A surface that sets exposed leucine and aromatic side chains among acids and bases poses a mixed chemical problem: a binder has to cover the nonpolar groups without burying charges that have no partner. The target here, a DUF4160 domain-containing protein from Hyphomicrobiales, offers such a site to a nanobody.

Target sequence: MPTIFEWKGWKFLFFSLDRGEPPHVHVRKDRKELKLWLDPVRVAYNRRVPDHEVNAIVDVVNEHQKEFVDAWNRYFG

Starting nanobody: QLQLVESGGGLVQAGGSMRLSCAASRNITDYVVGWHRQAPGKQRELVAKIEYEYSYYADSVKGRFTISRDNTKNTVYLQMNSLKVEDTAVYYCAAEKFLSDPLYWGQGTQVTVSS

Predicted starting complex, target first:
Amino acid sequence: MPTIFEWKGWKFLFFSLDRGEPPHVHVRKDRKELKLWLDPVRVAYNRRVPDHEVNAIVDVVNEHQKEFVDAWNRYFG
Amino acid sequence: QLQLVESGGGLVQAGGSMRLSCAASRNITDYVVGWHRQAPGKQRELVAKIEYEYSYYADSVKGRFTISRDNTKNTVYLQMNSLKVEDTAVYYCAAEKFLSDPLYWGQGTQVTVSS
């Protein structure tokens, strides 16, 4: 569904079909995708994202965790 | 235009098993596909979702239901075991690819679990 945040070409977004799952975010760039739970922050799955990029993305998600959970609740709540 | 057709529903005794199928009108390899259900007087709820090779299950069905897909047949399955009366609902298949793409729904298939 919407892109809720953008960082260094990575798009952070929700899908419509995410409704009913625990809060999480999809992080996509090109053919790379990382799905992260938000409470607590942890990787759900990784598609083609190298470890150093995963670490950087996890840091960004931790820094914005409250904002992303708030966005989830506004969109799905 | 993606069309989704559910099949396999019907009447089953509690403790029994049933497999639902969601046939897609085209290749769905890059789609997120979910099974949802709506019981009488309740809101539609997520049951199971498959993204690539990864699956998610609602707590109420974990260990009893299994979602799978066969991309060569453009079909997603929901294997339902150890069925309970509270699993009685209309089950819907849904698919989504990108944010700008529409969310597609099937027409639903009734599952009725009798005690």

All structures and binding effects described here, however believable, are computed and not measured. Residues are numbered sequentially along each chain, without an antibody scheme. Each candidate is made from, and compared with, the best design so far, called the working design.

The first candidate changes Y to G at position 56, in CDR2, where the tyrosine rests against the target's E21, P22 and W37. Predicted affinity falls. The calculation finds no reliable pose, probably because glycine has no side chain to cover the proline and tryptophan rings.

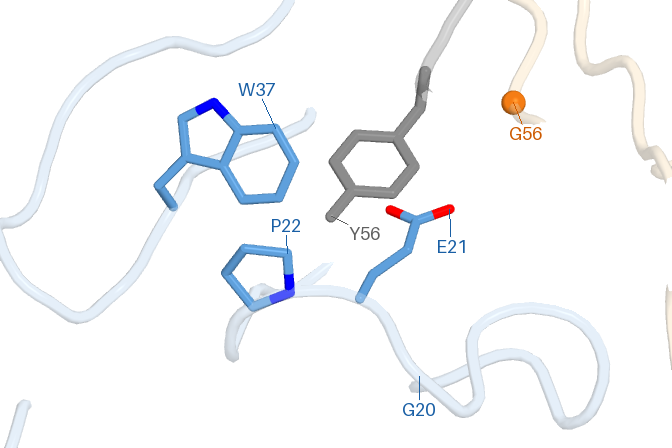
Y to G at position 56, with the old side chain gray, the new residue orange and target G20, E21, P22 and W37 blue. In every panel, a dashed line is a polar contact in that particular model; the text follows the consensus of the predictions, so the two can differ.

The next candidate combines Y to V at position 52 with Y to R at position 56. The binder's Y52 hydrogen-bonds to target E33 and lies against Y45 and R47, while Y56 covers the patch around target P22. Computed binding goes down, and the nanobody cannot be placed with confidence. Losing two broad aromatic faces is a plausible cause, though their shares cannot be separated.

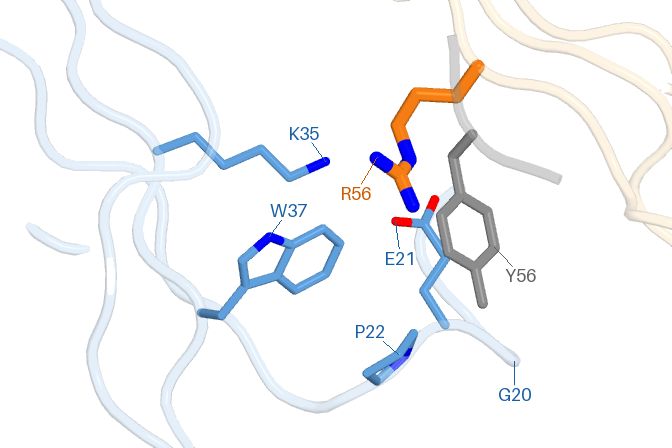
Y to R at position 56, near target G20, E21, P22, K35 and W37.

In CDR3, F to R at position 98 replaces a ring that leans on target R28. Predicted affinity holds level, and the mutation is not kept. The arginine touches target F15, forms a salt bridge with E33 and hydrogen-bonds to Y45 and the R28 backbone. These gains may be offset by the nearby positive charge of R28 and by a lost hydrogen bond from binder E96 to target S16.

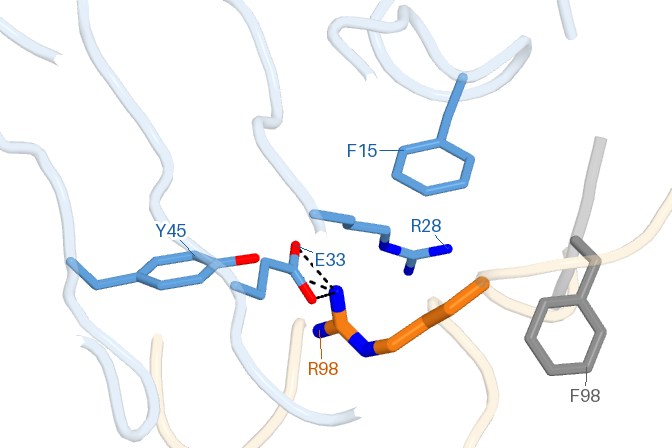
F to R at position 98, among target F15, R28, E33 and Y45.

F to R at position 98 is then paired with V to I at position 32, a CDR1 residue that touches target L17. The modelled interface improves, and both mutations enter the working design. I32 reaches target F15 as well as L17, while R98 meets F15, E33 and Y45. Since the arginine alone makes no difference, the gain probably comes from isoleucine's extra carbon filling out the nonpolar contact, perhaps with help from R98.

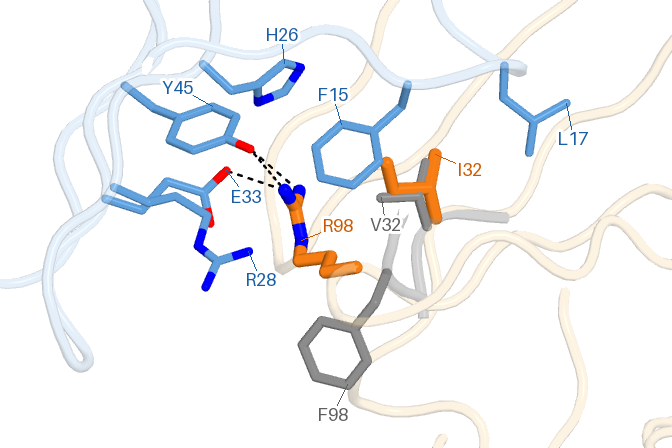
V to I at position 32 and F to R at position 98, with target F15, L17, R28, E33 and Y45.

Another candidate makes E to Q at position 96 and R to F at position 98. The binder's E96 lies along target F15, S16 and L17, hydrogen-bonding to the backbone of the latter two, and R98 pairs with target E33. Computed binding goes down sharply, leaving no dependable pose. A carboxylate suits backbone NH groups at the start of a helix, and neutral glutamine may hold them less well, but the loss of R98 could also contribute.

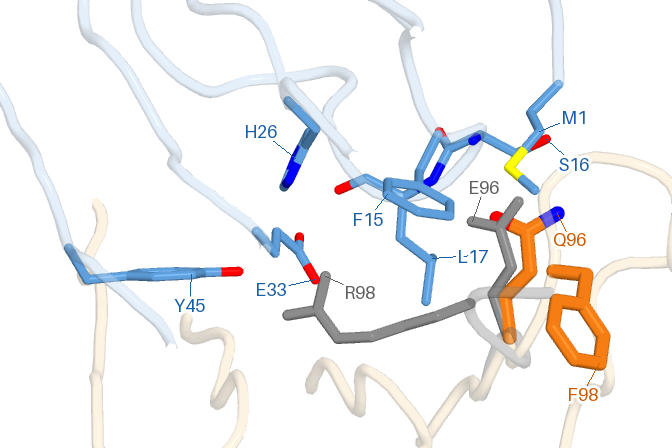
E to Q at position 96 and R to F at position 98, laid onto the earlier pose beside target F15, S16, L17 and E33.

L to D at position 99 alters a CDR3 residue that only grazes target M1 and R28. Predicted affinity rises, and D99 is carried forward. In this model the aspartate merely brushes M1, so contacts do not explain the gain. A polar side chain may simply suit this edge better than leucine.

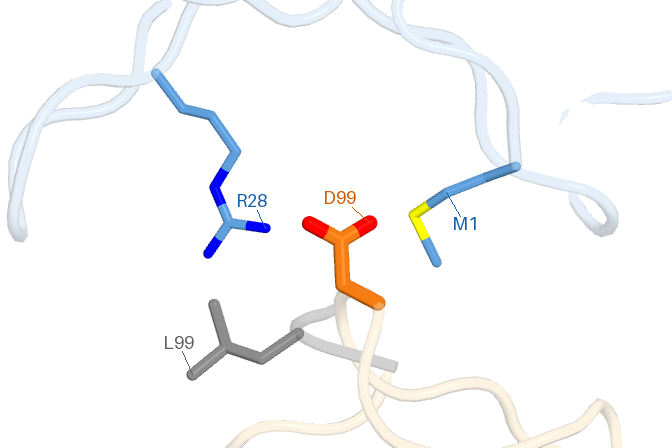
L to D at position 99, near target M1 and R28.

Back in CDR2, the mutation is K to Y at position 49. This lysine forms salt bridges with target D18 and E21, touches L17 and hydrogen-bonds to its backbone, although target K35 is close by. The candidate is strongly disfavored by the calculation, and its placement is uncertain. Tyrosine is bulky and neutral, so it probably leaves both acids short of a positive partner.

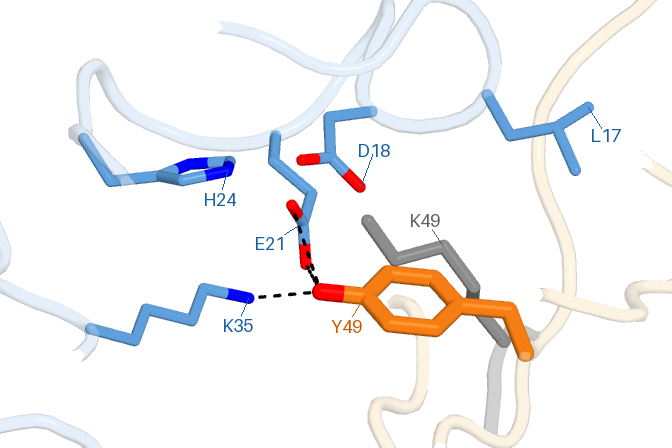
K to Y at position 49, among target L17, D18, E21, H24 and K35.

A to M at position 95 lengthens a CDR3 side chain at a position that scarcely reaches target L17. Computed binding is essentially unchanged, so alanine stays. Methionine makes no more contact than alanine, although binder L103 now touches target S16.

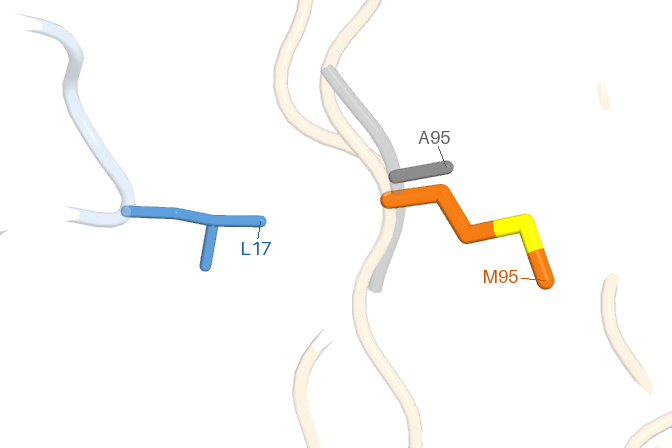
A to M at position 95, with target L17.

Next door, A to W at position 94 enlarges a residue that sits directly against target L17. The modelled interface deteriorates. W94 still touches L17, now joined by binder H36 and W105, and R98 gains a salt bridge to target D18. However, I32 loses target F15 and L17, and framework L46 loses target G20. The large ring seems to push established partners away.

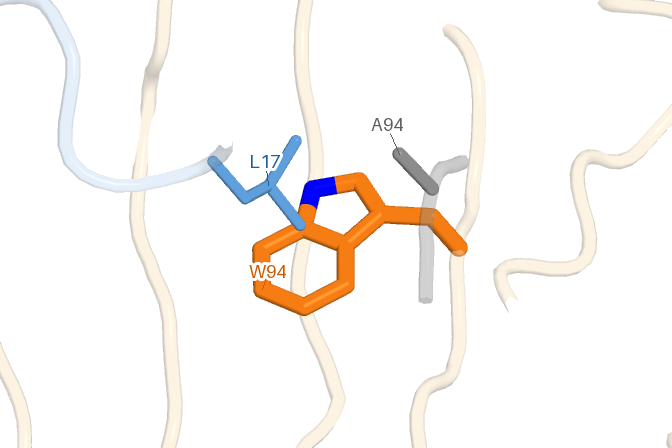
A to W at position 94, with target L17.

Two CDR3 charges change together in K to D at position 97 and D to G at position 101. The lysine skims target M1, and the aspartate has no consistent target contact. Computed binding goes up, and the working design takes both. Each new residue only grazes M1, which explains little. Altered loop charge or flexibility may be responsible, but neither mutation can be credited alone.

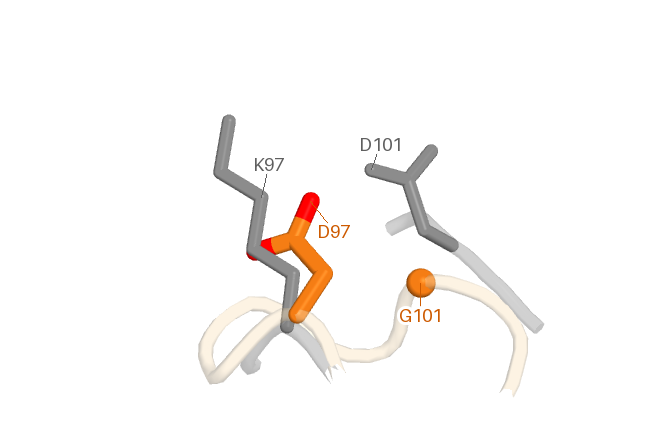
K to D at position 97 and D to G at position 101, with no target residue close enough to draw.

The following candidate carries Y to Q at position 52 and S to W at position 100. Y52 engages target E33, Y45 and R47, whereas S100 hardly meets target M1. Predicted affinity falls steeply. Q52 retains only the R47 contact, W100 settles against M1, and binder K49 loses its packing against target E21. The missing tyrosine ring and hydrogen bond are a likely cause, though the tryptophan may also cost something.

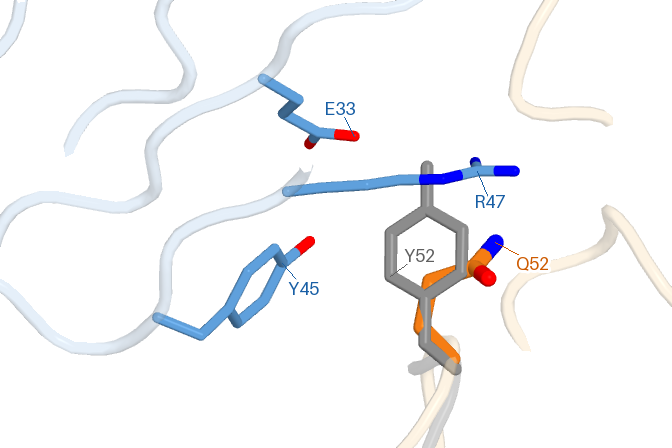
Y to Q at position 52, beside target E33, Y45 and R47.

E to Q at position 53 and Y to V at position 54 replace a CDR2 acid paired with target R47 and a ring resting on target Y45. The calculation disfavors this candidate. Q53 makes no lasting contact, while the smaller V54 still touches Y45. The broken salt bridge, the reduced surface or both could account for the drop.

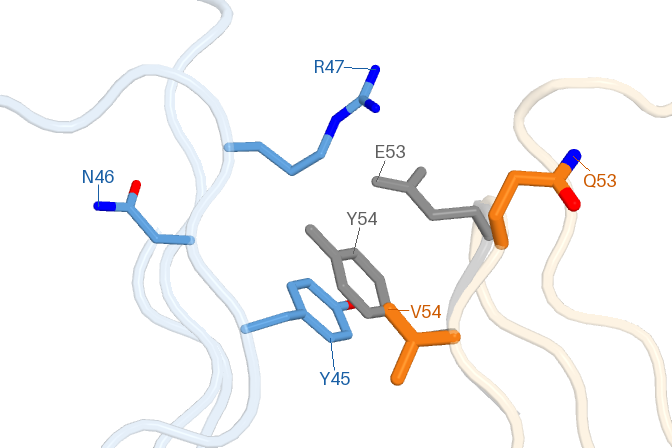
E to Q at position 53 and Y to V at position 54, near target Y45, N46 and R47.

P to A at position 102 changes a CDR3 residue with no regular hold on the target. This mutation is favored by the calculation and joins the working design. Alanine makes no steady contact either, so the effect is presumably indirect, perhaps from releasing proline's constraint on the backbone.

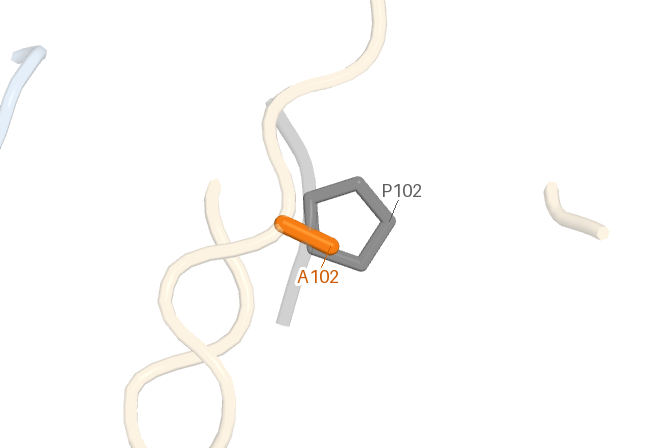
P to A at position 102, with no target residue near enough to show.

A to L at position 95 comes with L to N at position 103. In the binder, A95 is at the fringe of target L17, while L103 presses against it. Computed binding goes down. L95 remains marginal, and N103 leaves L17 and only brushes target S16, as binder W105 comes into contact with L17. Because position 95 tolerates methionine, the lost nonpolar contact at 103 is the likelier cause.

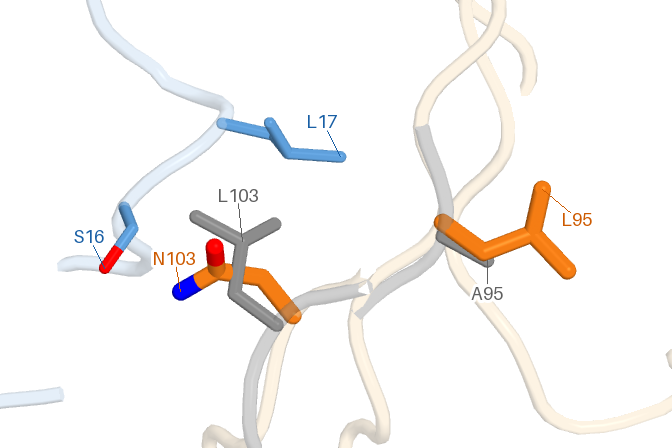
A to L at position 95 and L to N at position 103, with target S16 and L17.

The next pairing is R to K at position 98 and L to A at position 103. R98 contacts target F15, E33 and the R28 backbone, and L103 covers target L17. The modelled interface deteriorates. Lysine preserves those contacts and adds a hydrogen bond to target Y45, but A103 and binder K49 no longer pack against L17. Although W105 again moves in, this suggests that the leucine is hard to replace.

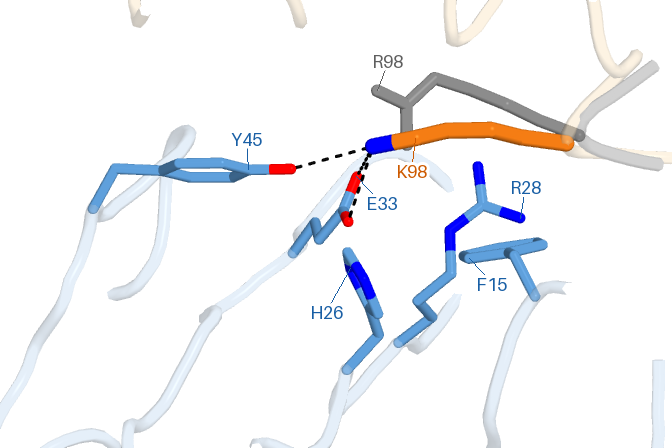
R to K at position 98, among target F15, H26, R28, E33 and Y45.

Y to F at position 54 is tried with D to Q at position 99. Y54 lies on target Y45, and in the current working design D99 forms a salt bridge with target R28. Predicted affinity stays about the same, and neither mutation is adopted. F54 touches Y45 and R47, while Q99 only skims M1 and R28. The hydroxyl and the salt bridge both look dispensable, unless opposite effects cancel.

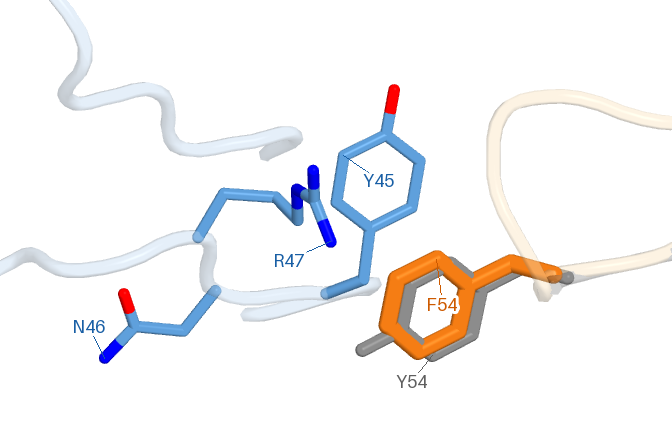
Y to F at position 54, near target Y45, N46 and R47.

S to T at position 100 adds a methyl group to a residue in glancing contact with target M1. The modelled interface is much as before, and serine is retained. Threonine is just as peripheral, which probably explains the indifference.

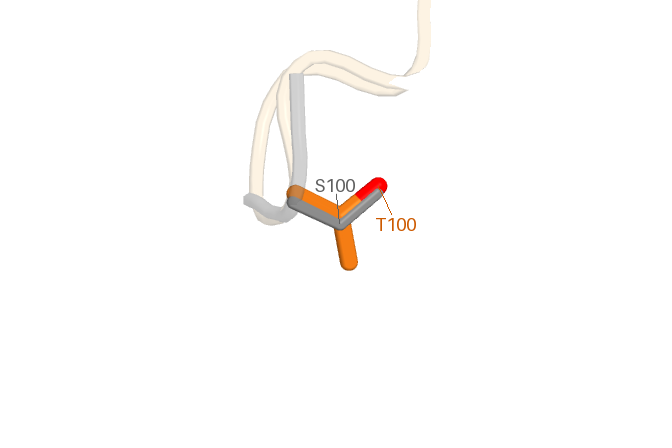
S to T at position 100, with no target residue within drawing range.

D to S at position 99 removes the acid that pairs with target R28. Computed binding holds steady, and D99 remains. Serine only grazes target M1, so the salt bridge seems to add little, as is common for ion pairs open to water.

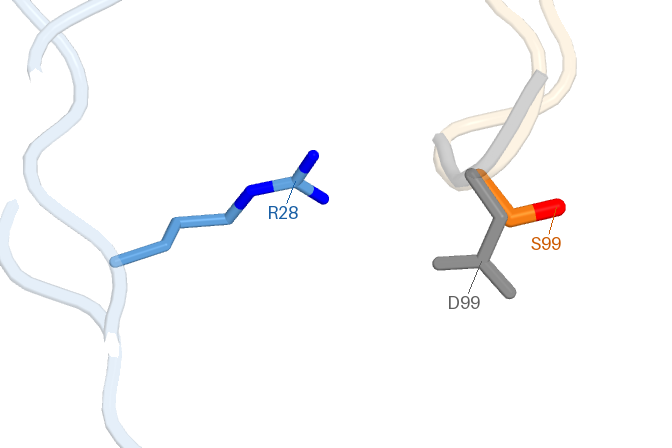
D to S at position 99, beside target R28.

The best design overall carries I32, D97, R98, D99, G101 and A102. Its predicted affinity is far above that of the starting nanobody, and its interface is modelled with confidence.

Final sequence: QLQLVESGGGLVQAGGSMRLSCAASRNITDYIVGWHRQAPGKQRELVAKIEYEYSYYADSVKGRFTISRDNTKNTVYLQMNSLKVEDTAVYYCAAEDRDSGALYWGQGTQVTVSS

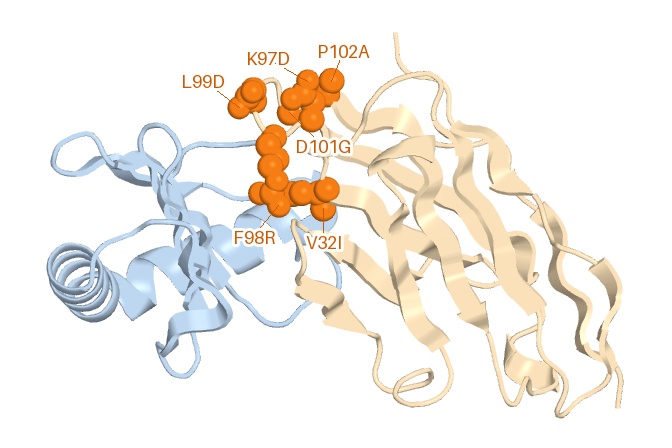
The whole final complex, with the target pale blue, the binder pale orange and side chains that differ from the start as orange spheres.

The predictions favor a binder that surrounds target L17 and F15 with well-fitted nonpolar groups: isoleucine at position 32, a small residue at 94 and leucine at 103. They also favor aromatic rings in CDR2, with Y56 against target P22 and W37, Y52 against target Y45 and R47, and tyrosine or phenylalanine at 54.

Around these patches, the favored models match charges. Binder K49 pairs with target D18 and E21, and binder E96 holds the backbone of target S16 and L17. Binder E51, E53 and R98 meet target K35, R47 and E33 respectively, though their separate worth is less certain. At the edge of CDR3, the calculation prefers a polar residue at 99, alanine over proline at 102, and D97 together with G101.

The changes to avoid, by these predictions, are stripping the CDR2 rings, replacing K49 with a neutral aromatic, crowding position 94, and probably neutralizing E96 or shortening L103.